# Design review: a minibinder for a Finegoldia cupin

The target is a cupin type-2 domain-containing protein from Finegoldia.

Target sequence: MNLLEDLNFDENHIIKDTIVRNEKFDIHRIQSKNETSGPYNQDFDEFVVVIKGEAMLNVEGKDVRLKEMDTYFIPKNVVHEVKSTSDECVWLCFAIK

Starting binder sequence: MDEVEFDIKTRKERKEFKKLIKFLIPAVKSEKKKKKGKASEIAKQILEILEELVSELSKLLSQ

All structures and outcomes here are computed rather than measured, so every effect on binding is a prediction.

## The binder's N-terminal loop and two helices

Design 1 makes two substitutions in the binder, I8->L in the N-terminal loop and I42->L in helix 2. Predicted affinity for the target increases relative to the starting sequence, and this becomes the working design.

L8 rests against target I19, as the isoleucine did. L42 keeps target D45 and F73 but lets go of P75. Elsewhere, binder E5 gains a backbone hydrogen bond with target R21 and binder F17 reaches target V20, while binder Q45 and L53 lose target I96 and I27, respectively. Moving a side-chain branch may let the binder settle differently on the target's strands, though neither substitution can be credited alone.

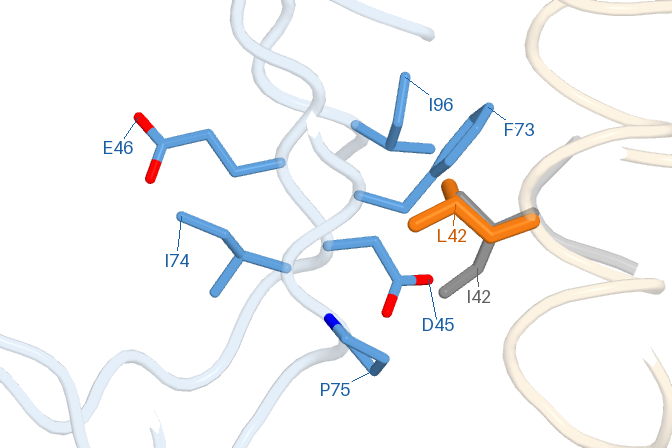
I42->L with target D45, E46, F73, I74, P75 and I96; the old side chain is gray, the new one orange and the target's residues blue. Dashes in these pictures mark polar contacts in a single prediction; the discussion ignores those that don't recur across predictions.

Design 2 carries I46->V in helix 2. Benchmarked against the working design, it ranks about equally for predicted binding. Valine, one carbon shorter, still meets target F47 and F73 but no longer reaches I96. Binder I49 picks up that contact, which may offset the loss. The working design keeps I46.

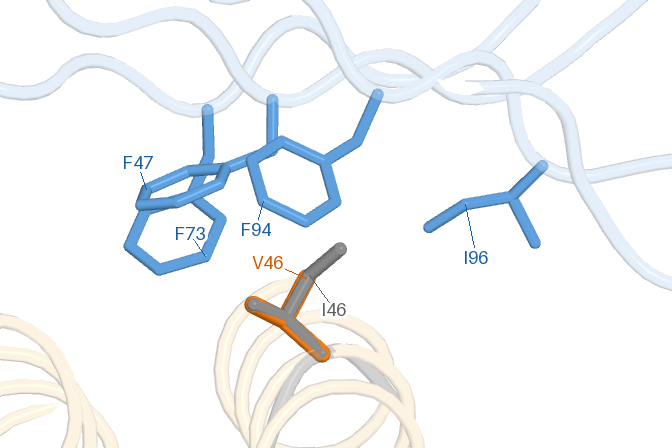
I46->V with target F47, F73, F94 and I96.

Design 3 combines E31->L in helix 1 with L53->K in helix 2. The pair is predicted to be highly detrimental to binding and is dropped. In the working design, E31 lies against target F73 and L53 against target F25. The variant cannot be placed reliably on the target, so its contacts are unknown. A charged lysine could be a poor replacement for leucine at a nonpolar contact, but E31->L may contribute too.

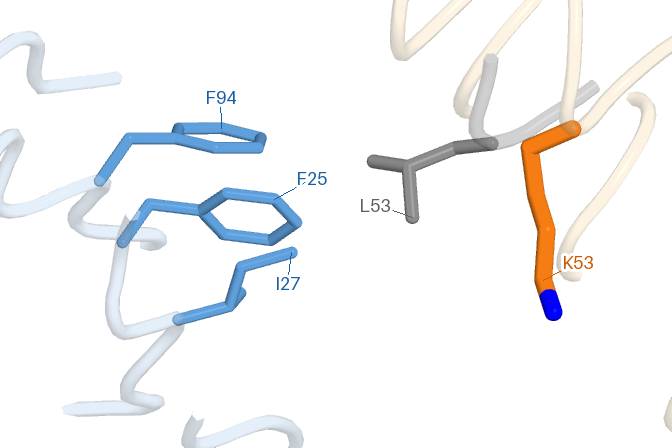
L53->K with target F25, I27 and F94.

Design 4 introduces E5->D in the loop and E16->Y in helix 1. Once both are in the sequence, affinity is expected to be much lower, and neither is kept. E5 forms a backbone hydrogen bond with target R21, while E16 only grazes target N2. The variant has no dependable bound model. Aspartate could in principle make the same backbone bond, so the old contacts do not explain a loss this large.

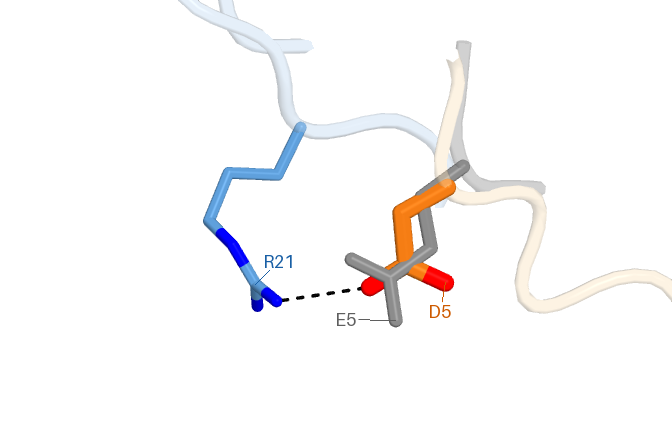
E5->D beside target R21.

Design 5 brings us to L8->F in the loop and K32->I in helix 1. Together they hurt predicted binding, and the working design stands. F8 retains target I19 and adds target M1, while position 32 has no consistent target contact with either side chain. The contacts leave the decline unexplained, and show that touching more of the target need not improve a prediction.

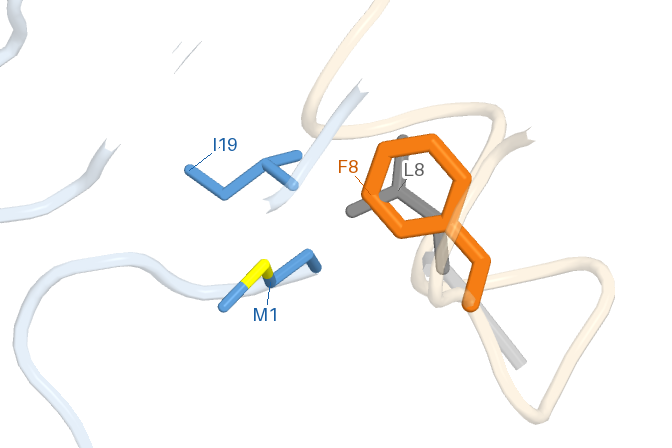
L8->F with target M1 and I19.

Design 6 pairs F17->L in helix 1 with I46->P in helix 2. Predicted affinity falls sharply from that of the working design, and the pair is rejected. F17 sits against target L3, I19 and V20, and I46 against target F47, F73 and I96. No trustworthy arrangement emerges for the variant. Leucine offers less surface than the ring, and proline lacks the backbone NH that a helix uses for hydrogen bonding, so either hydrophobic patch could be disrupted.

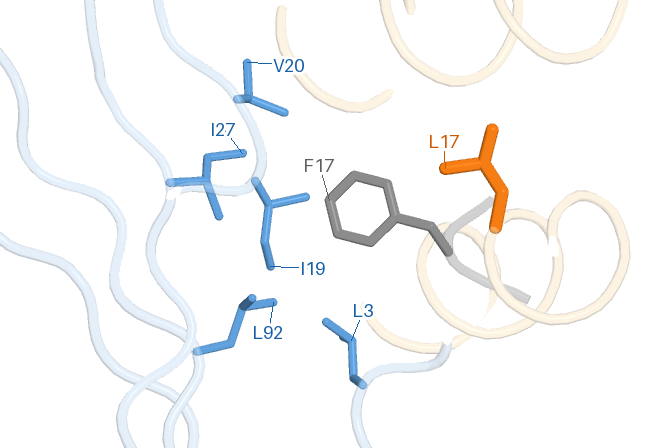
F17->L, overlaid on the earlier design's pose, with target L3, I19, V20, I27 and L92.

Design 7 has K9->M in the loop and L42->K in helix 2. It ranks far below the working design for predicted binding and is set aside. K9 only brushes target M1, whereas L42 lies against target D45 and F73. Lysine might seem a natural partner for that aspartate, but the variant's placement is too uncertain to show any salt bridge. Losing leucine's nonpolar contact with the target's F73 ring is a plausible cause, though K9->M cannot be excluded.

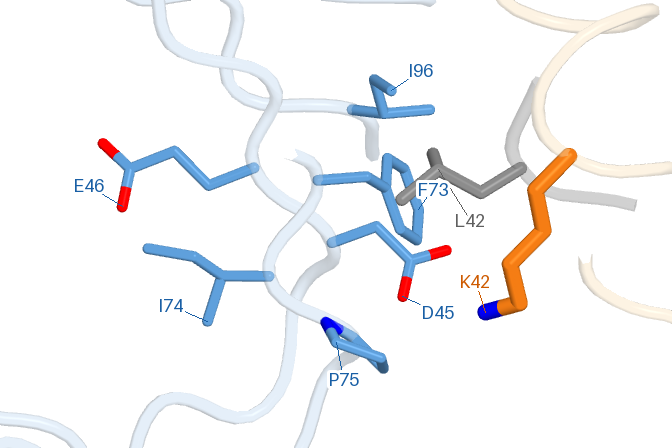
L42->K with target D45, E46, F73, I74, P75 and I96.

## The surfaces around target F25 and F73

Design 8 makes the single substitution E52->F in helix 2. It is predicted to be strongly beneficial for binding and joins the working design.

The glutamate has no lasting contact with the target, but the phenylalanine meets target F25. Binder E3 also gains a backbone hydrogen bond to target N22. The likely explanation is that an aromatic ring extends the nonpolar face of helix 2 over a target ring within its reach. With only one residue changed, the gain belongs to this substitution.

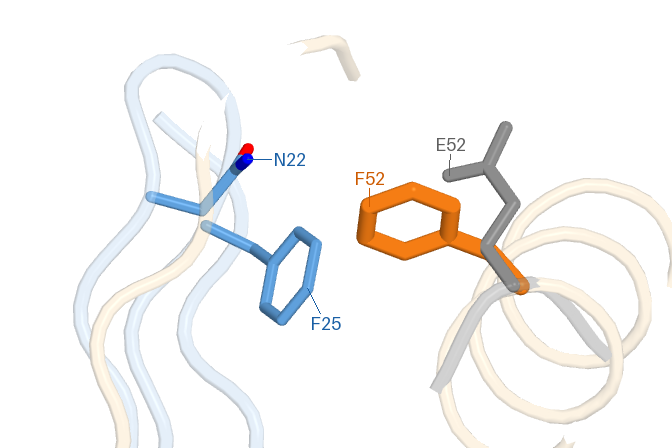
E52->F with target N22 and F25.

Design 9 repeats I46->V, now alongside F52. With valine in place, expected affinity is essentially unchanged. Position 46 again holds target F47 and F73 and gives up I96, which binder I49 takes over. Binder L42 also reaches target P75. The neighbors appear able to compensate for the smaller side chain, and I46 stays.

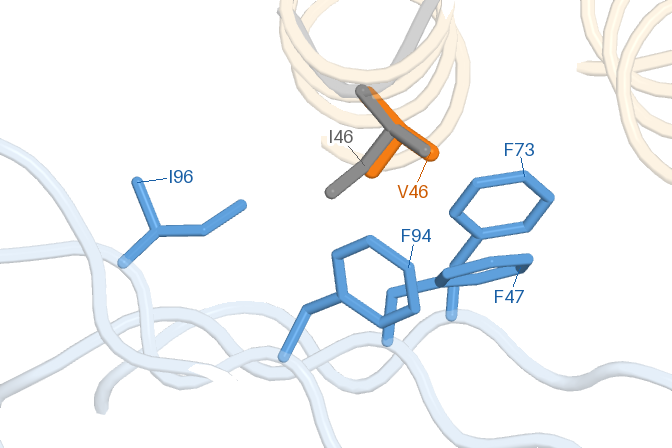
I46->V among target F47, F73, F94 and I96.

For design 10, consider L8->Q in the loop with L42->I, which restores the starting residue in helix 2. The combination badly hurts predicted binding, so both leucines remain. L8 contacts target I19 and L42 contacts target D45 and F73, but the variant yields no reliable complex for comparison. Because the starting binder has a modeled interface with I42, suspicion falls more on polar glutamine beside the target's nonpolar I19. Its effect is not isolated, however.

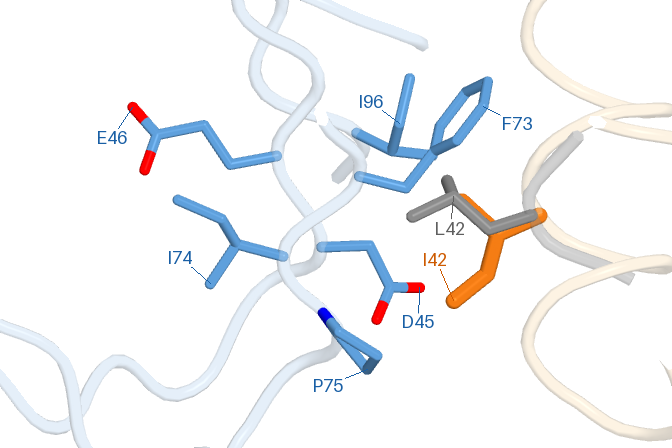
L42->I with target D45, E46, F73, I74, P75 and I96.

Design 11 changes the binder's N-terminus with M1->F and D2->G. Following these substitutions, predicted affinity rises above that of the working design, and both are carried forward.

The original methionine touches target F25. Binder F1 keeps that contact, adds target K24 and makes a backbone hydrogen bond to target N22. Binder D2 has no stable partner, and G2 only skims target N22. The gain comes even though binder L8 loses target I19 and binder E13 loses its hydrogen bond to the backbone of target N2. The ring may fit this site better, or glycine's flexibility may help the terminus settle; the two effects cannot be separated.

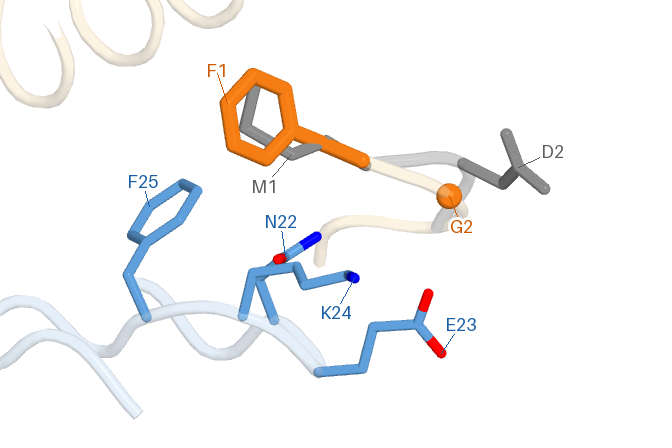
M1->F and D2->G with target N22, E23, K24 and F25.

## The helices against the target's strands

Design 12 places I49->W in helix 2. Compared with the working design, it ranks far lower for predicted binding and is discarded. Isoleucine spans target F25 and F94, whereas tryptophan retains only F25. Binder F1 also comes away from target K24 and F25, and binder D7 loses its backbone bond with target M1, although binder L8 regains target I19. The bulky indole probably crowds the site around target F25 and displaces the binder's N-terminus.

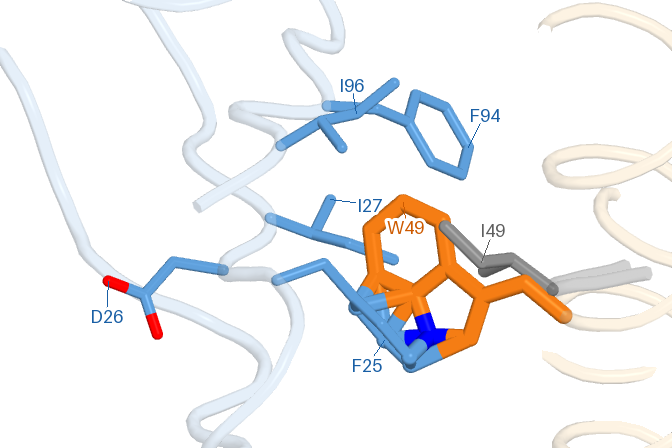
I49->W with target F25, D26, I27, F94 and I96.

Design 13 applies L20->M to helix 1, a substitution predicted to be roughly neutral for binding. Leucine makes only glancing contact with target L3, I51, M69 and L92, and the longer, more flexible methionine settles against the first three. Binder L24 gains target F94, while binder F17 loses target L92. That loss, or the cost of ordering methionine, may cancel the closer fit. L20 is retained.

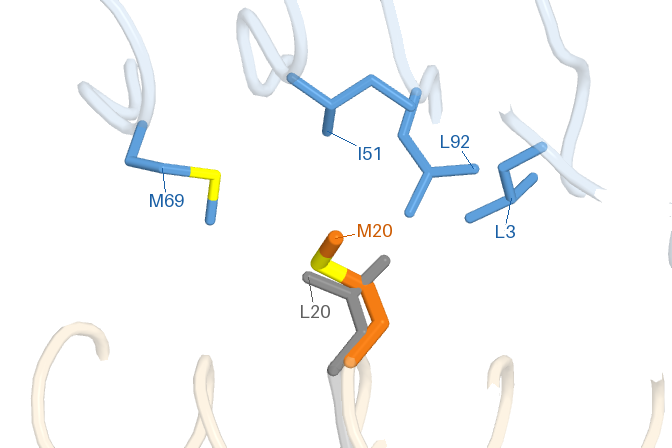
L20->M with target L3, I51, M69 and L92.

Design 14 returns to I46->V, this time with the new N-terminus. Once it is in the sequence, computed affinity is about the same. Valine preserves target F47 and F73 but loses both F94 and I96, and binder I49 again gains the latter. This suggests that the two retained rings are the more important partners for position 46. The working design is unchanged.

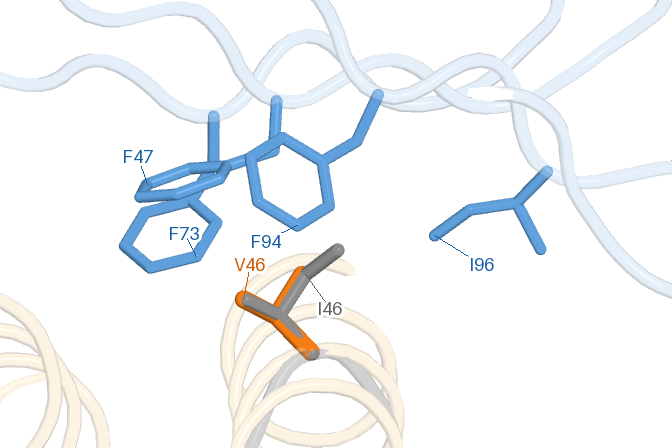
I46->V beside target F47, F73, F94 and I96.

## The target's I19 strand and the region around F73

Design 15 turns to G2->E and D7->F, both in the binder's loop. They weaken predicted binding and are not adopted.

E2 just brushes target N22, as glycine does. D7 touches target I19 and forms backbone hydrogen bonds with target M1 and I19. F7 spreads across target T18, I19 and R21 but keeps only the bond with I19. Binder E5 gains a salt bridge with target R21 and binder L8 recovers target I19, while binder F1 loses its backbone bond to target N22. The lost backbone bonds may outweigh the added side-chain contacts, though either substitution could be responsible.

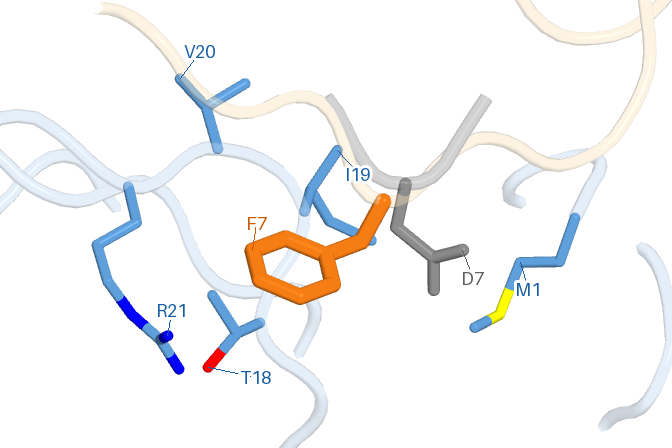
D7->F with target M1, T18, I19, V20 and R21.

Design 16 joins K9->V in the loop with I46->R in helix 2. With the working design as reference, predicted affinity decreases steeply, and neither is kept. K9 scarcely meets target M1, while I46 nestles among target F47, F73, F94 and I96. The variant's bound position is unresolved. A long, charged arginine in that nonpolar cluster is the likelier cause, but a contribution from V9 remains possible.

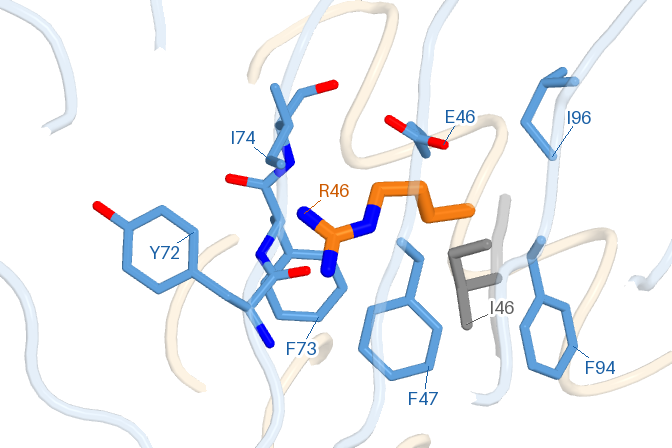
I46->R, overlaid on the earlier design's pose, with target E46, F47, Y72, F73, I74, F94 and I96.

Design 17 carries K38->H in helix 2 and ranks about level with the working design for predicted binding. Lysine leans on target P75, whereas histidine forms a hydrogen bond to target D45. One modest interaction seems to replace another, and K38 stays.

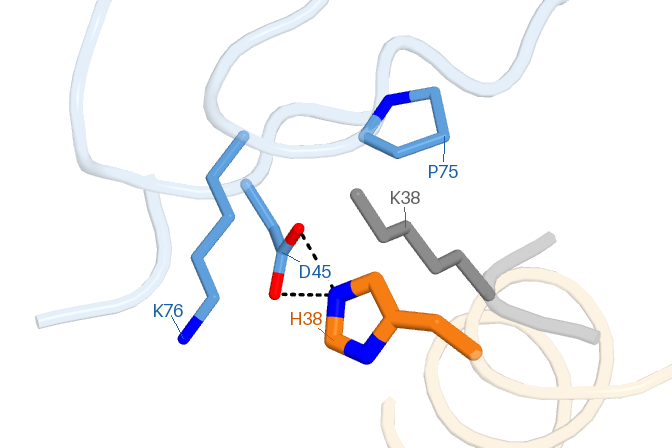
K38->H with target D45, P75 and K76.

## The interface as a whole

The best design overall is design 11, which carries I8->L, I42->L, E52->F, M1->F and D2->G. It ranks far above the starting binder for predicted binding, and its interface is modeled with confidence.

Final binder sequence: FGEVEFDLKTRKERKEFKKLIKFLIPAVKSEKKKKKGKASELAKQILEILEFLVSELSKLLSQ

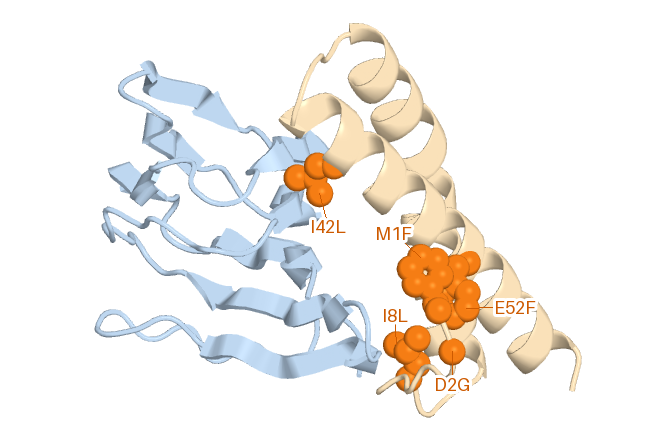
The final complex, with the target pale blue, the binder pale orange and side chains that differ from the start as orange spheres.

The predictions favor a broad nonpolar face against the target's strands. On binder helix 2, L42, A43 and I46 cover target F73, and I46, I49 and L50 meet target F94. Medium aliphatic side chains suit positions 42, 46 and 49, with valine about as good as isoleucine at 46. On helix 1, hydrophobic F17 covers target L3, I19, V20 and L92, while binder F23, L24 and V28 meet target M69, V49 and F47, respectively.

Target F25 gathers binder F1, I49, F52 and L53, and phenylalanine at 52 is the clearest single predicted gain. In the binder's loop, the favored arrangement has F1 with G2, leucine at 8, and backbone hydrogen bonds from F1 and E3 to target N22, from E5 to target R21, and from D7 to target M1 and I19.

The predictions argue directly against tryptophan at binder position 49. With less certainty, because each came with a second substitution, they also disfavor positive charge at 42, 46 or 53, proline at 46, leucine at 17, and glutamine or phenylalanine at 8. They favor extending the hydrophobic surface where there is room, while preserving the loop's backbone hydrogen bonds.